# Substitutions in a nanobody against a DUF45 domain-containing protein

The target is a DUF45 domain-containing protein from Bacteroidota, possibly a single domain of it: MESLNYKIIFSNRRSISIILHPVKGITVRAPYRTSLKTIEKFVFQKAGWIQKTLDKYKSAKNLNEDKRFANGEKIILMGREYELKVTPYVQDHITLNDNIIEIGISNENDPHLIRSKLNRWYMNKAREIIPGRIIEIINKYDEYAFVPTAIRIRKMKSRWGSCNSKGRVTINSELVKVNAALIDYVIIHELCHLKFHNHGSEFYRMLQSLVPDYKALRKELRAYHLE

The starting nanobody, numbered sequentially rather than by an antibody scheme: EVQLVESGGGLVEAGGSLRLSCVASGLLFSMFGAAWFRQVPGQEREFVSHILNDGSDTYYADSVKGRFTISRDNAKNAMYLQMNELKPDDTAVYYCAAGENLPRGVPPPEEYFFWGQGTQVTVSS

Co-folded model of the target and the binder:
């Protein structure tokens, strides 16, 4: 059996627990005076679950992970990676050239300022790209008569989109980071809620007819983590 | 293909009136809040007015309040700007825009999703 690297934190508790984190790795919390042999046995008994979860983390992409916003960091747009290049003490600008996103700022290189400018830039890209794709999809599938009452673009923490009971469709601005097929899948999914508000068989029958490979796209999208 | 097409611009004497129209094709205007912006060459686009998707509320820049009236007709897929008591300072290219339905304060141009090509309004003294 492969050896697992983990750290142990002893505390005033009654049981051993294992905490798995995509960056921090494996942490075992154990009662004071618990023997190392007991901890090793407990970890060994859970090794299958641990390995499966760690493998899931390796394949996942965290769109909002802690970034230093240093030169050479990877920034994504529409499923394509770009290299970040930051130049302080110049006129403010953001430009996209070839495989580089160039950010000029008038101040010193401050990661919080760069994060703020990138978040605004992503929101603007989402407003530029996503509404047009929504309209294209509505028109392409005009036989379904999708008629949202409103379109919103918002940065959302836990979902890619929503459709409320009044027919307002909201799309997560973070969706602009993934490839076009995933963007379109989310849009179509929310448009289907204009017809079926629940995820029942009729909803999936419609979704299947519009996006025959939706199961593969849904699986691919689950590999991305929101905040 | 989405298009917002402005019309009704032209040359008008100071104190006169014009009515601008914006007709949308390729989308339902009723899905969006709509706005007029204007731009003088070499300057940033200036907010003029915004109207909610159902026409229930309107917003105006201070410089045009009381003189301009925004309206919409969703059955015709259209929005209008009635401009009265025109001044030389109103000379600009006027743009139609469609965007999110709930503006907060004076909305910047990037909050709008679709734009027209613009129509020239020239006010002579």
């Amino acid at each position: 059996m492969e050896s697992l690297n983990y750290k142990i934190i002893f505390s005033n508790r009654r049981s051993i627990s294992i905490i798995l984190h995509p960056v921090k790795g494996i942490t075992v919390r154990a009662p004071y005076r618990t023997s190392l042999k007991t901890i090793e046995k407990f970890v060994f008994q859970k090794a299958g679950w641990i390995q499966k979860t760690l493998d899931k983390y390796k394949s996942a992409k965290n769109l909002n992970e802690d970034k230093r916003f240093a030169n050479g960091e990877k920034i994504i747009l529409m499923g394509r990676e770009y290299e970040l290049k930051v130049t302080p003490y110049v006129q403010d600008h953001i430009t996209l050239n070839d495989n580089i996103i160039e950010i000029g700022i008038s101040n010193e290189n401050d990661p919080h300022l760069i994060r703020s400018k990138l978040n605004r830039w992503y929101m603007n890209k989402a407003r530029e790209i996503i509404p047009g794709r929504i309209i294209e999809i509505i028109n392409k599938y005009d036989e379904y008569a999708f008629v949202p009452t409103a379109i919103r673009i918002r940065k959302m923490k836990s979902r890619w989109g929503s459709c409320n009971s009044k027919g307002r469709v909201t799309i997560n601005s973070e969706l602009v980071k993934v490839n076009a097929a995933l963007i379109d899948y989310v849009i179509i999914h929310e448009l289907c809620h204009l017809k079926f508000h629940n995820h029942g068989s009729e909803f999936y029958r419609m979704l299947q007819s519009l996006v025959p490979d939706y199961k593969a796209l849904r699986k691919e999208l689950r590999a991305y983590h929101l905040e | 293909e989405v298009q917002l097409v402005e019309s009704g611009g032209g040359l008008v004497e100071a104190g006169g009136s014009l009515r601008l129209s914006c007709v949308a094709s390729g989308l339902l205007f009723s899905m969006f809040g709509a706005a007029w912006f204007r731009q003088v060459p070499g300057q940033e686009r200036e907010f003029v007015s915004h109207i909610l998707n159902d026409g229930s509320d309107t917003y105006y820049a201070d410089s045009v309040k009381g003189r301009f009236t925004i309206s919409r007709d969703n059955a015709k897929n259209a929005m209008y700007l009635q401009m009265n008591e025109l001044k030389p300072d109103d000379t600009a290219v006027y743009y139609c825009a469609a965007g999110e339905n709930l503006p907060r304060g004076v909305p910047p141009p990037e909050e709008y999703f679709f734009w027209g090509q613009g129509t020239q309004v020239t006010v002579s003294s």

All structures and outcomes here come from computation, and none has been measured in an experiment.

Trial 1. Q: In the binder's CDR3 loop, Phe113 rests against the target's Arg127, Pro131 and Ile153. What does changing phenylalanine 113 to glutamate do to binding? A: It greatly impairs predicted binding, and the starting design remains the running best. No reliable bound arrangement emerges. A charged carboxylate is probably a poor replacement for a ring that covers proline and isoleucine.

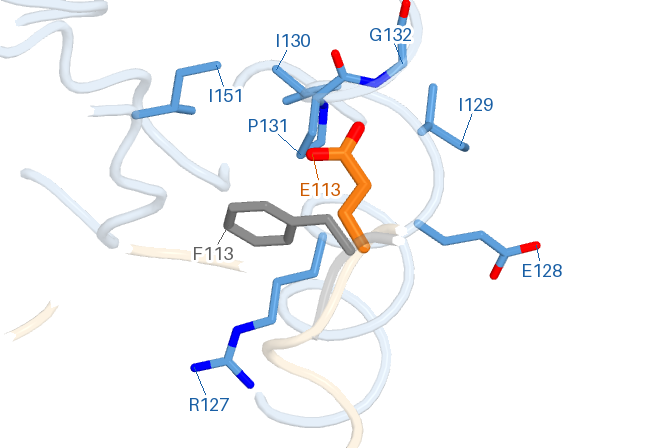
Phenylalanine 113 (gray) to glutamate (orange), overlaid on the earlier pose, with target residues including Arg127 and Pro131 in blue. In every panel, a dashed line is a polar contact in that particular model; only those that persist from model to model count as bonds in the text.

Trial 2. Q: Next to Phe113, the binder's Phe114 lies on Pro131, Gly132 and Ile135 of a target helix. Is it worth changing phenylalanine 113 to tyrosine and phenylalanine 114 to glutamine? A: Probably not; binding is predicted to fall steeply. The variant cannot be placed on the target with confidence. Both substitutions add polarity over a largely nonpolar patch, a plausible cause, but their effects are not separated here.

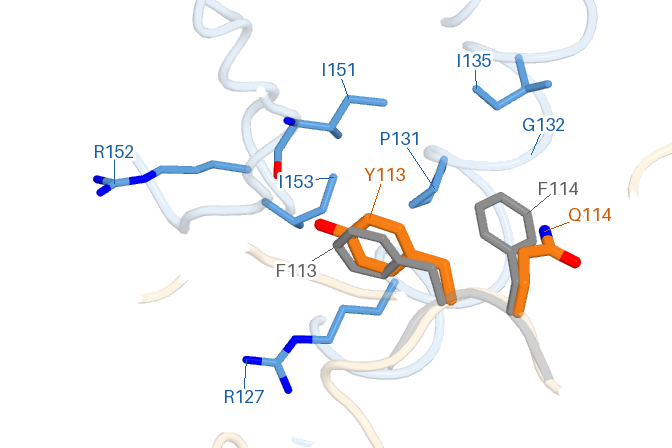
Phenylalanine 113 to tyrosine and phenylalanine 114 to glutamine, overlaid on the earlier pose, with target Arg127, Pro131, Gly132 and Ile135.

Trial 3. Q: The binder's Phe32, in CDR1, touches target Ile135 and Ile151, while its Glu100, in CDR3, forms salt bridges with target Arg152 and Arg154. Is there any binding penalty from phenylalanine 32 to tyrosine with glutamate 100 to aspartate? A: Yes, a large predicted penalty. The modelled complex is too uncertain to give contacts. A hydroxyl among isoleucines could be responsible, as could an acid with shorter reach.

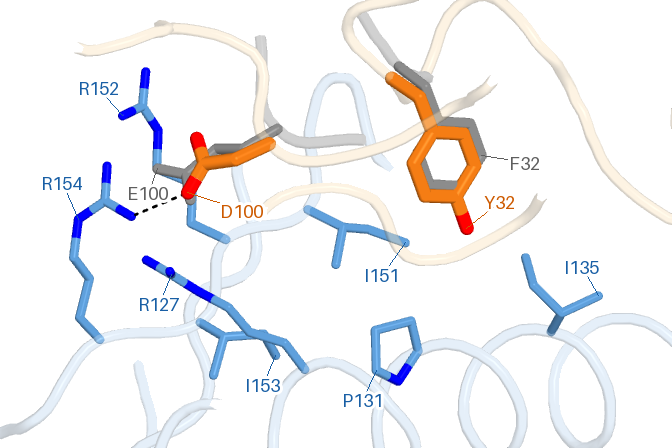
Phenylalanine 32 to tyrosine and glutamate 100 to aspartate, with target Ile135, Ile151, Arg152 and Arg154.

Trial 4. Q: The binder's Asn101, in CDR3, makes no lasting contact with the target. How does asparagine 101 to aspartate fare compared with the running best? A: It is predicted to fare better, and becomes the running best. Asp101 has no lasting contact either, but binder Glu100 gains a hydrogen bond to the backbone of target Ile153, and binder Leu102 settles against target Arg152. Binder Met31 loses touch with target Ile135. The benefit seems indirect, perhaps through loop shape or added negative charge near an arginine-rich strand.

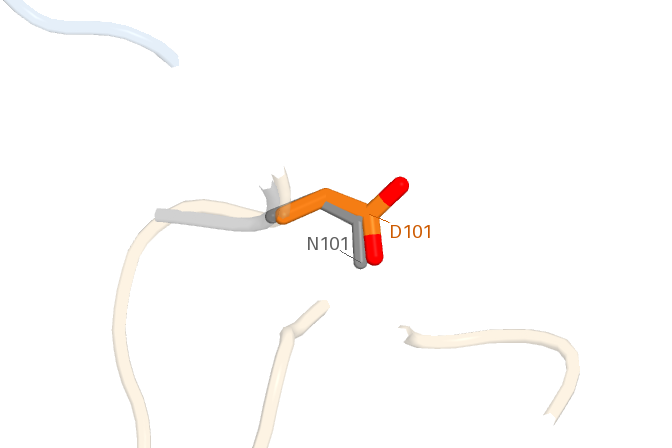
Asparagine 101 to aspartate, with no target residue near enough to be drawn.

Trial 5. Q: The binder's Met31, in CDR1, sits against target Pro148 and Ile151, and its Glu111, in CDR3, against target Arg127. Do methionine 31 to tryptophan and glutamate 111 to glutamine make the association less stable? A: Yes, it is predicted to be less stable, so neither is kept. Trp31 reaches target Ile135 and Ile138 and both touches Pro148 and hydrogen-bonds to its backbone, but leaves Ile151. Gln111 stays on Arg127, while binder Leu102 parts from target Arg152. The new contacts may not repay the loss of Ile151 or of a negative charge beside arginine.

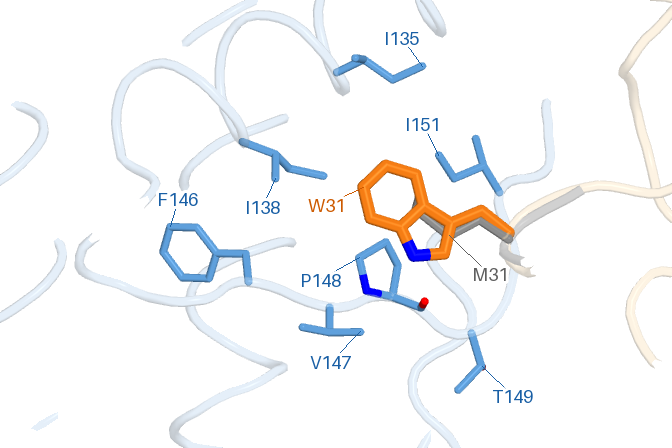
Methionine 31 to tryptophan, with target Ile135, Ile138, Pro148 and Ile151.

Trial 6. Q: Neither Pro103 nor Arg104 in the binder's CDR3 touches the target consistently. Is proline 103 to arginine, with arginine 104 to serine, harmful or helpful to the complex? A: Helpful, by prediction, and both join Asp101 in the running best. Neither new residue holds a contact, and binder Leu102 leaves target Arg152, so the contacts do not explain the gain. Altered loop flexibility is one possibility.

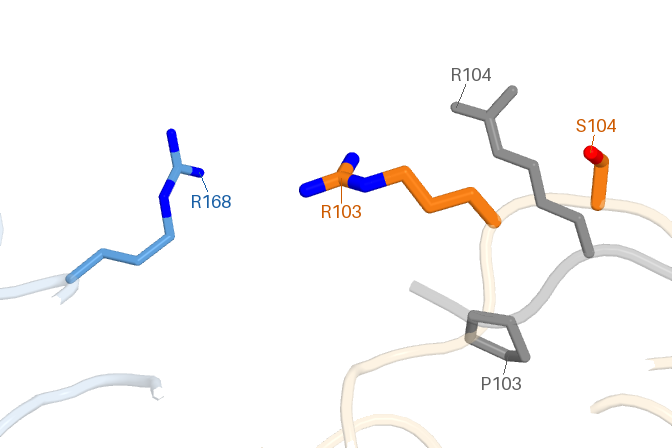
Proline 103 to arginine and arginine 104 to serine, with target Arg168.

Trial 7. Q: In the binder's CDR1, the Gly26 backbone hydrogen-bonds to target Asn139, and Phe32 covers target Ile135 and Ile151. What do glycine 26 to arginine and phenylalanine 32 to lysine do to binding? A: They severely impair it in the prediction and are dropped. No trustworthy pose is found. Lysine likely suits the isoleucines poorly, and arginine may disturb a backbone shape that glycine allows; either could be enough.

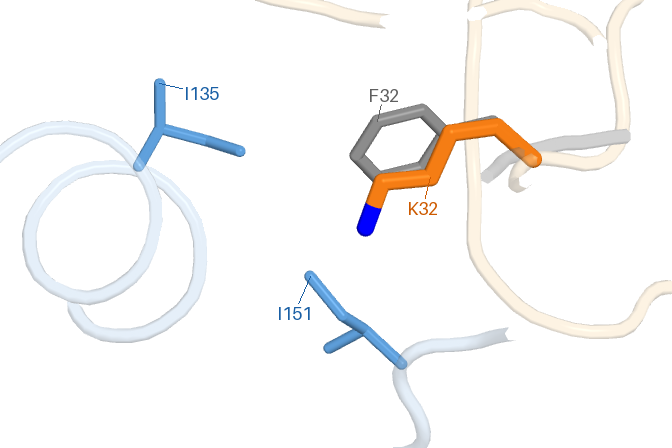
Phenylalanine 32 to lysine, overlaid on the earlier pose, with target Ile135 and Ile151.

Trial 8. Q: The binder's Glu100 now lies along target Arg152, hydrogen-bonds to the Ile153 backbone and forms a salt bridge with Arg154. Is glutamate 100 to asparagine worth making? A: Probably not; a large drop in binding is predicted. Of those contacts, Asn100 keeps only the hydrogen bond. Binder Met31 and Glu110 gain backbone hydrogen bonds to target Ile151 and Arg127 respectively, but binder Arg103 comes close to the similarly charged target Arg152. Losing the acid beside these arginines is the likely cost.

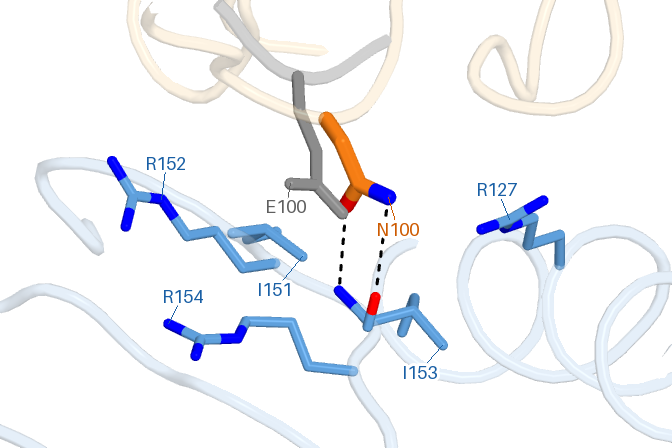
Glutamate 100 to asparagine, with target Arg152, Ile153 and Arg154.

Trial 9. Q: The binder's Asn53, in CDR2, hydrogen-bonds to the backbone of target Thr149, and its Glu100 engages target Arg152 through Arg154. Is there any penalty from asparagine 53 to serine with glutamate 100 to aspartate? A: Yes, a heavy one in computed binding. Ser53 only grazes Thr149. Asp100 forms salt bridges with Arg152 and Arg154 but misses the Ile153 backbone. New polar links join binder Met31, Asp101 and Glu111 to target Ile151, Arg152 and Arg127 respectively. Keeping the charge apparently cannot offset the lost hydrogen bonds, though neither substitution can be blamed alone.

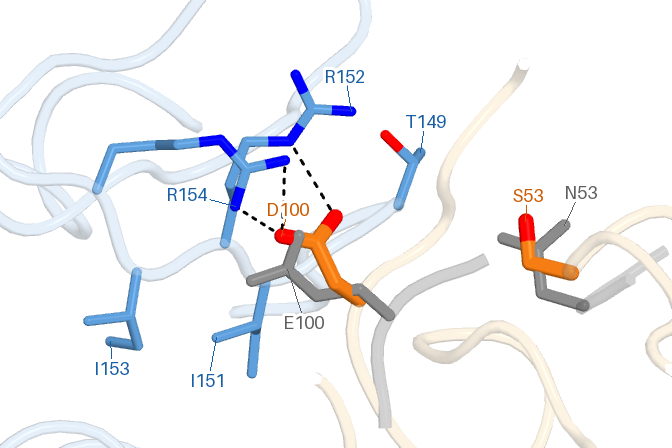
Asparagine 53 to serine and glutamate 100 to aspartate, with target Thr149, Arg152, Ile153 and Arg154.

Trial 10. Q: The binder's Leu27, in CDR1, leans on target Ile135. How does leucine 27 to glycine fare against the running best? A: It is predicted to fare worse. Gly27 keeps no regular contact, although neighboring binder Leu28 now meets target Ile135 and Ile138. That probably compensates only in part for the missing side chain, and glycine may also loosen the loop.

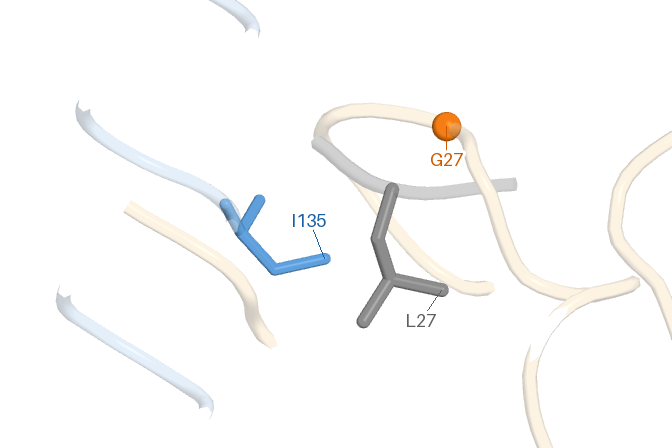
Leucine 27 to glycine, with target Ile135.

Trial 11. Q: The ring of binder Phe114 spans target Pro131, Gly132 and Ile135. Does phenylalanine 114 to leucine make the association less stable? A: Yes, the modelled association is far less stable. Leu114 merely brushes Ile135. Binder Met31 gains contact with target Ile138, and binder Glu111 a salt bridge with target Arg127, without rescuing the design. Being nonpolar seems insufficient here: glycine leaves a shallow spot on the helix that a flat ring probably covers better than a branched chain.

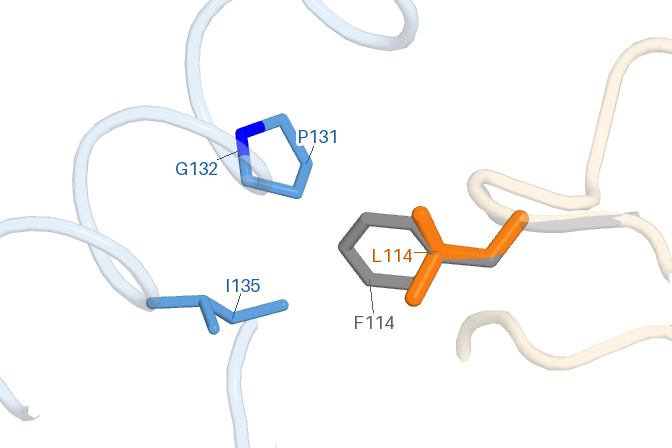
Phenylalanine 114 to leucine, with target Pro131, Gly132 and Ile135.

Trial 12. Q: Binder Glu100 meets the target strand at Arg152, Ile153 and Arg154. Is glutamate 100 to phenylalanine harmful or helpful to the complex? A: Very harmful, according to the prediction. The binder finds no dependable placement. A ring can stack on arginine, but it offers neither the salt bridge nor the hydrogen bond, which likely accounts for the loss.

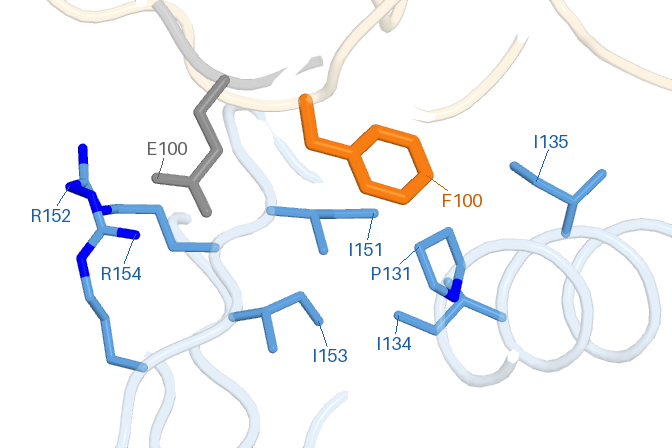
Glutamate 100 to phenylalanine, with target Ile151, Arg152, Ile153 and Arg154.

Trial 13. Q: Arg103 and Pro107 in the binder's CDR3 both lack persistent target contacts. What do arginine 103 to proline and proline 107 to arginine do to binding? A: They have essentially no predicted effect, and the running best stands. Neither new residue engages the target, while the backbone of binder Asp101 hydrogen-bonds to target Arg152 and binder Leu102 returns to that arginine. The exchange preserves the loop's net charge, which may be why it is tolerated.

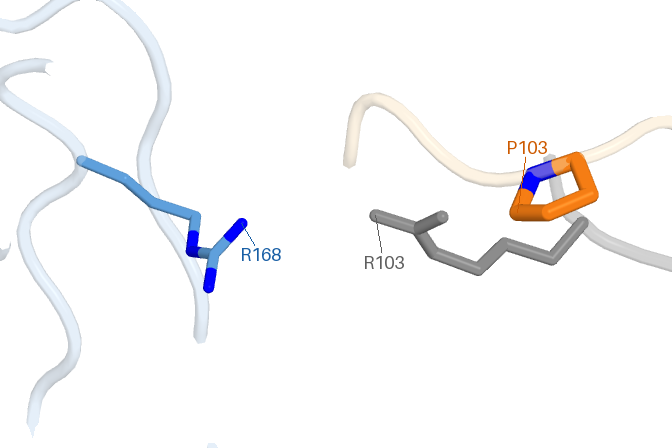
Arginine 103 to proline, with target Arg168.

Trial 14. Q: In the binder's CDR3, Glu110 touches target Asn124, and Phe113 touches target Arg127, Pro131 and Ile153. Is glutamate 110 to glutamine with phenylalanine 113 to tyrosine worth it? A: Not for binding; little change is expected, and the pair is not carried forward. Both new residues keep the same partners, presumably because their shapes are similar. Tyrosine's tolerance here points to Gln114 as the likelier problem in trial 2, although the surrounding sequence differs.

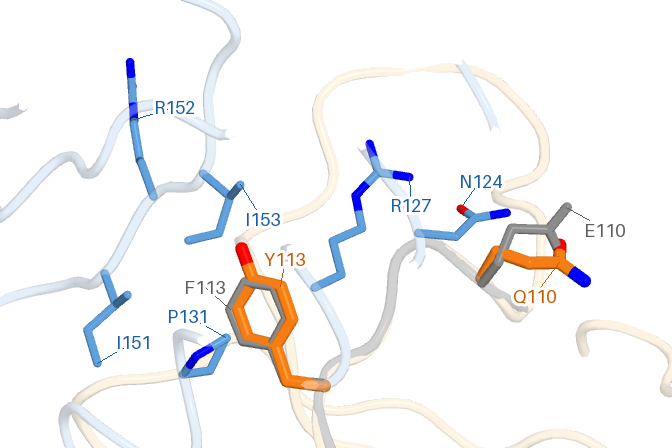
Glutamate 110 to glutamine and phenylalanine 113 to tyrosine, with target Asn124, Arg127, Pro131 and Ile153.

Trial 15. Q: The binder's Leu28, in CDR1, only just reaches Val147 in a target loop. Is there any binding penalty from leucine 28 to methionine? A: Yes, a penalty is predicted. Met28 makes fuller contact with Val147, so the contacts give no explanation. Holding a more flexible side chain in place may cost more than it returns.

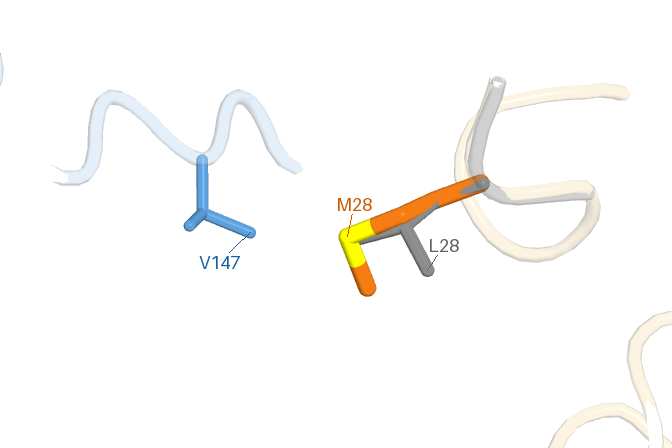
Leucine 28 to methionine, with target Val147.

Trial 16. Q: Binder Arg103 has no stable partner on the target. How does arginine 103 to leucine fare compared with the running best? A: It fares far worse in the prediction. Leu103 has no partner either, and binder Asp101 even gains a salt bridge with target Arg152, leaving the result unexplained by contacts. Since proline is tolerated here alongside Arg107, the loop's overall shape or charge may matter more than arginine at this exact position.

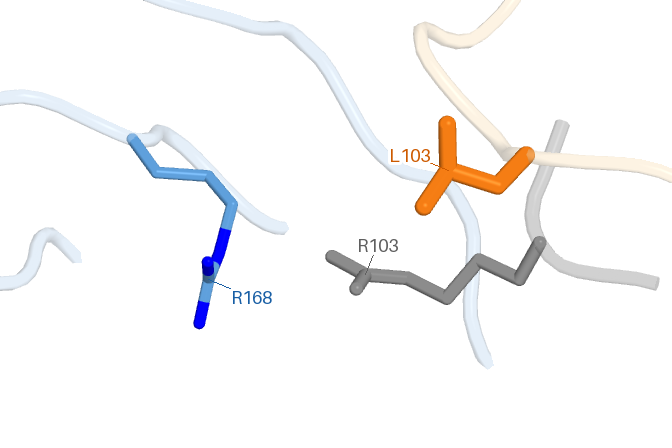
Arginine 103 to leucine, with target Arg168.

Trial 17. Q: Binder Glu100 pairs with target Arg154 while contacting Arg152 and the Ile153 backbone. Does glutamate 100 to lysine make the association less stable? A: Yes, predicted stability falls sharply, and the substitution is discarded. No convincing complex is obtained. Reversing the charge probably turns attraction to the target's arginines into repulsion.

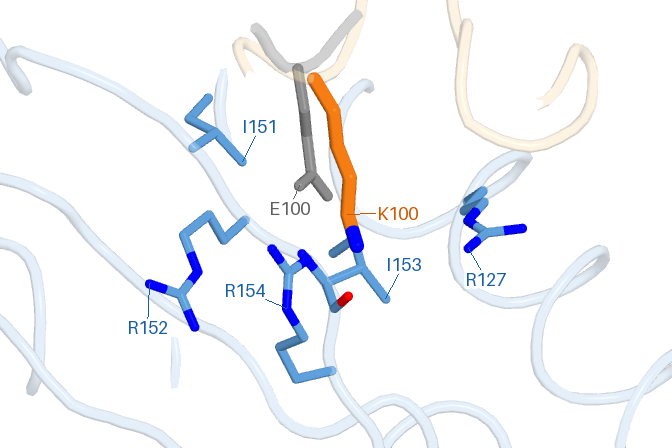
Glutamate 100 to lysine, overlaid on the earlier pose, with target Arg152, Ile153 and Arg154.

The best design overall comes from trial 6 and carries asparagine 101 to aspartate, proline 103 to arginine and arginine 104 to serine. It is predicted to bind far better than the start, with a confidently modelled interface.

Its sequence: EVQLVESGGGLVEAGGSLRLSCVASGLLFSMFGAAWFRQVPGQEREFVSHILNDGSDTYYADSVKGRFTISRDNAKNAMYLQMNELKPDDTAVYYCAAGEDLRSGVPPPEEYFFWGQGTQVTVSS

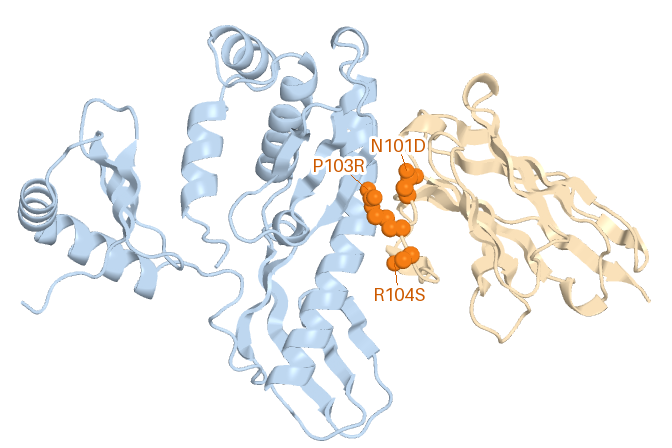
The whole final complex, with the target pale blue, the binder pale orange and the side chains that differ from the start as orange spheres.

Against this target, the predictions favor nonpolar cover over its Pro131, Gly132, Ile135 and Ile151, together with an acid facing its Arg152 and Arg154. On the binder, that means phenylalanine at 114, an aromatic ring at 113 and leucine at 27. At 100 they favor glutamate, which supplies the charge and can also reach the backbone of target Ile153. Binder Gly26, Met31, Phe32, Asn53 and Glu111 also look worth keeping, though the evidence comes only from paired substitutions.

The predicted gains come from CDR3 positions without lasting target contacts: Asp101, and Arg103 together with Ser104. The predictions argue against removing or reversing the charge at binder position 100, putting charges on the nonpolar patch, shrinking the side chains at 27 or 114, and placing methionine at 28 or leucine at 103. They favor keeping the existing anchors and adjusting the loop around them, since added contacts alone often accompany a poorer design.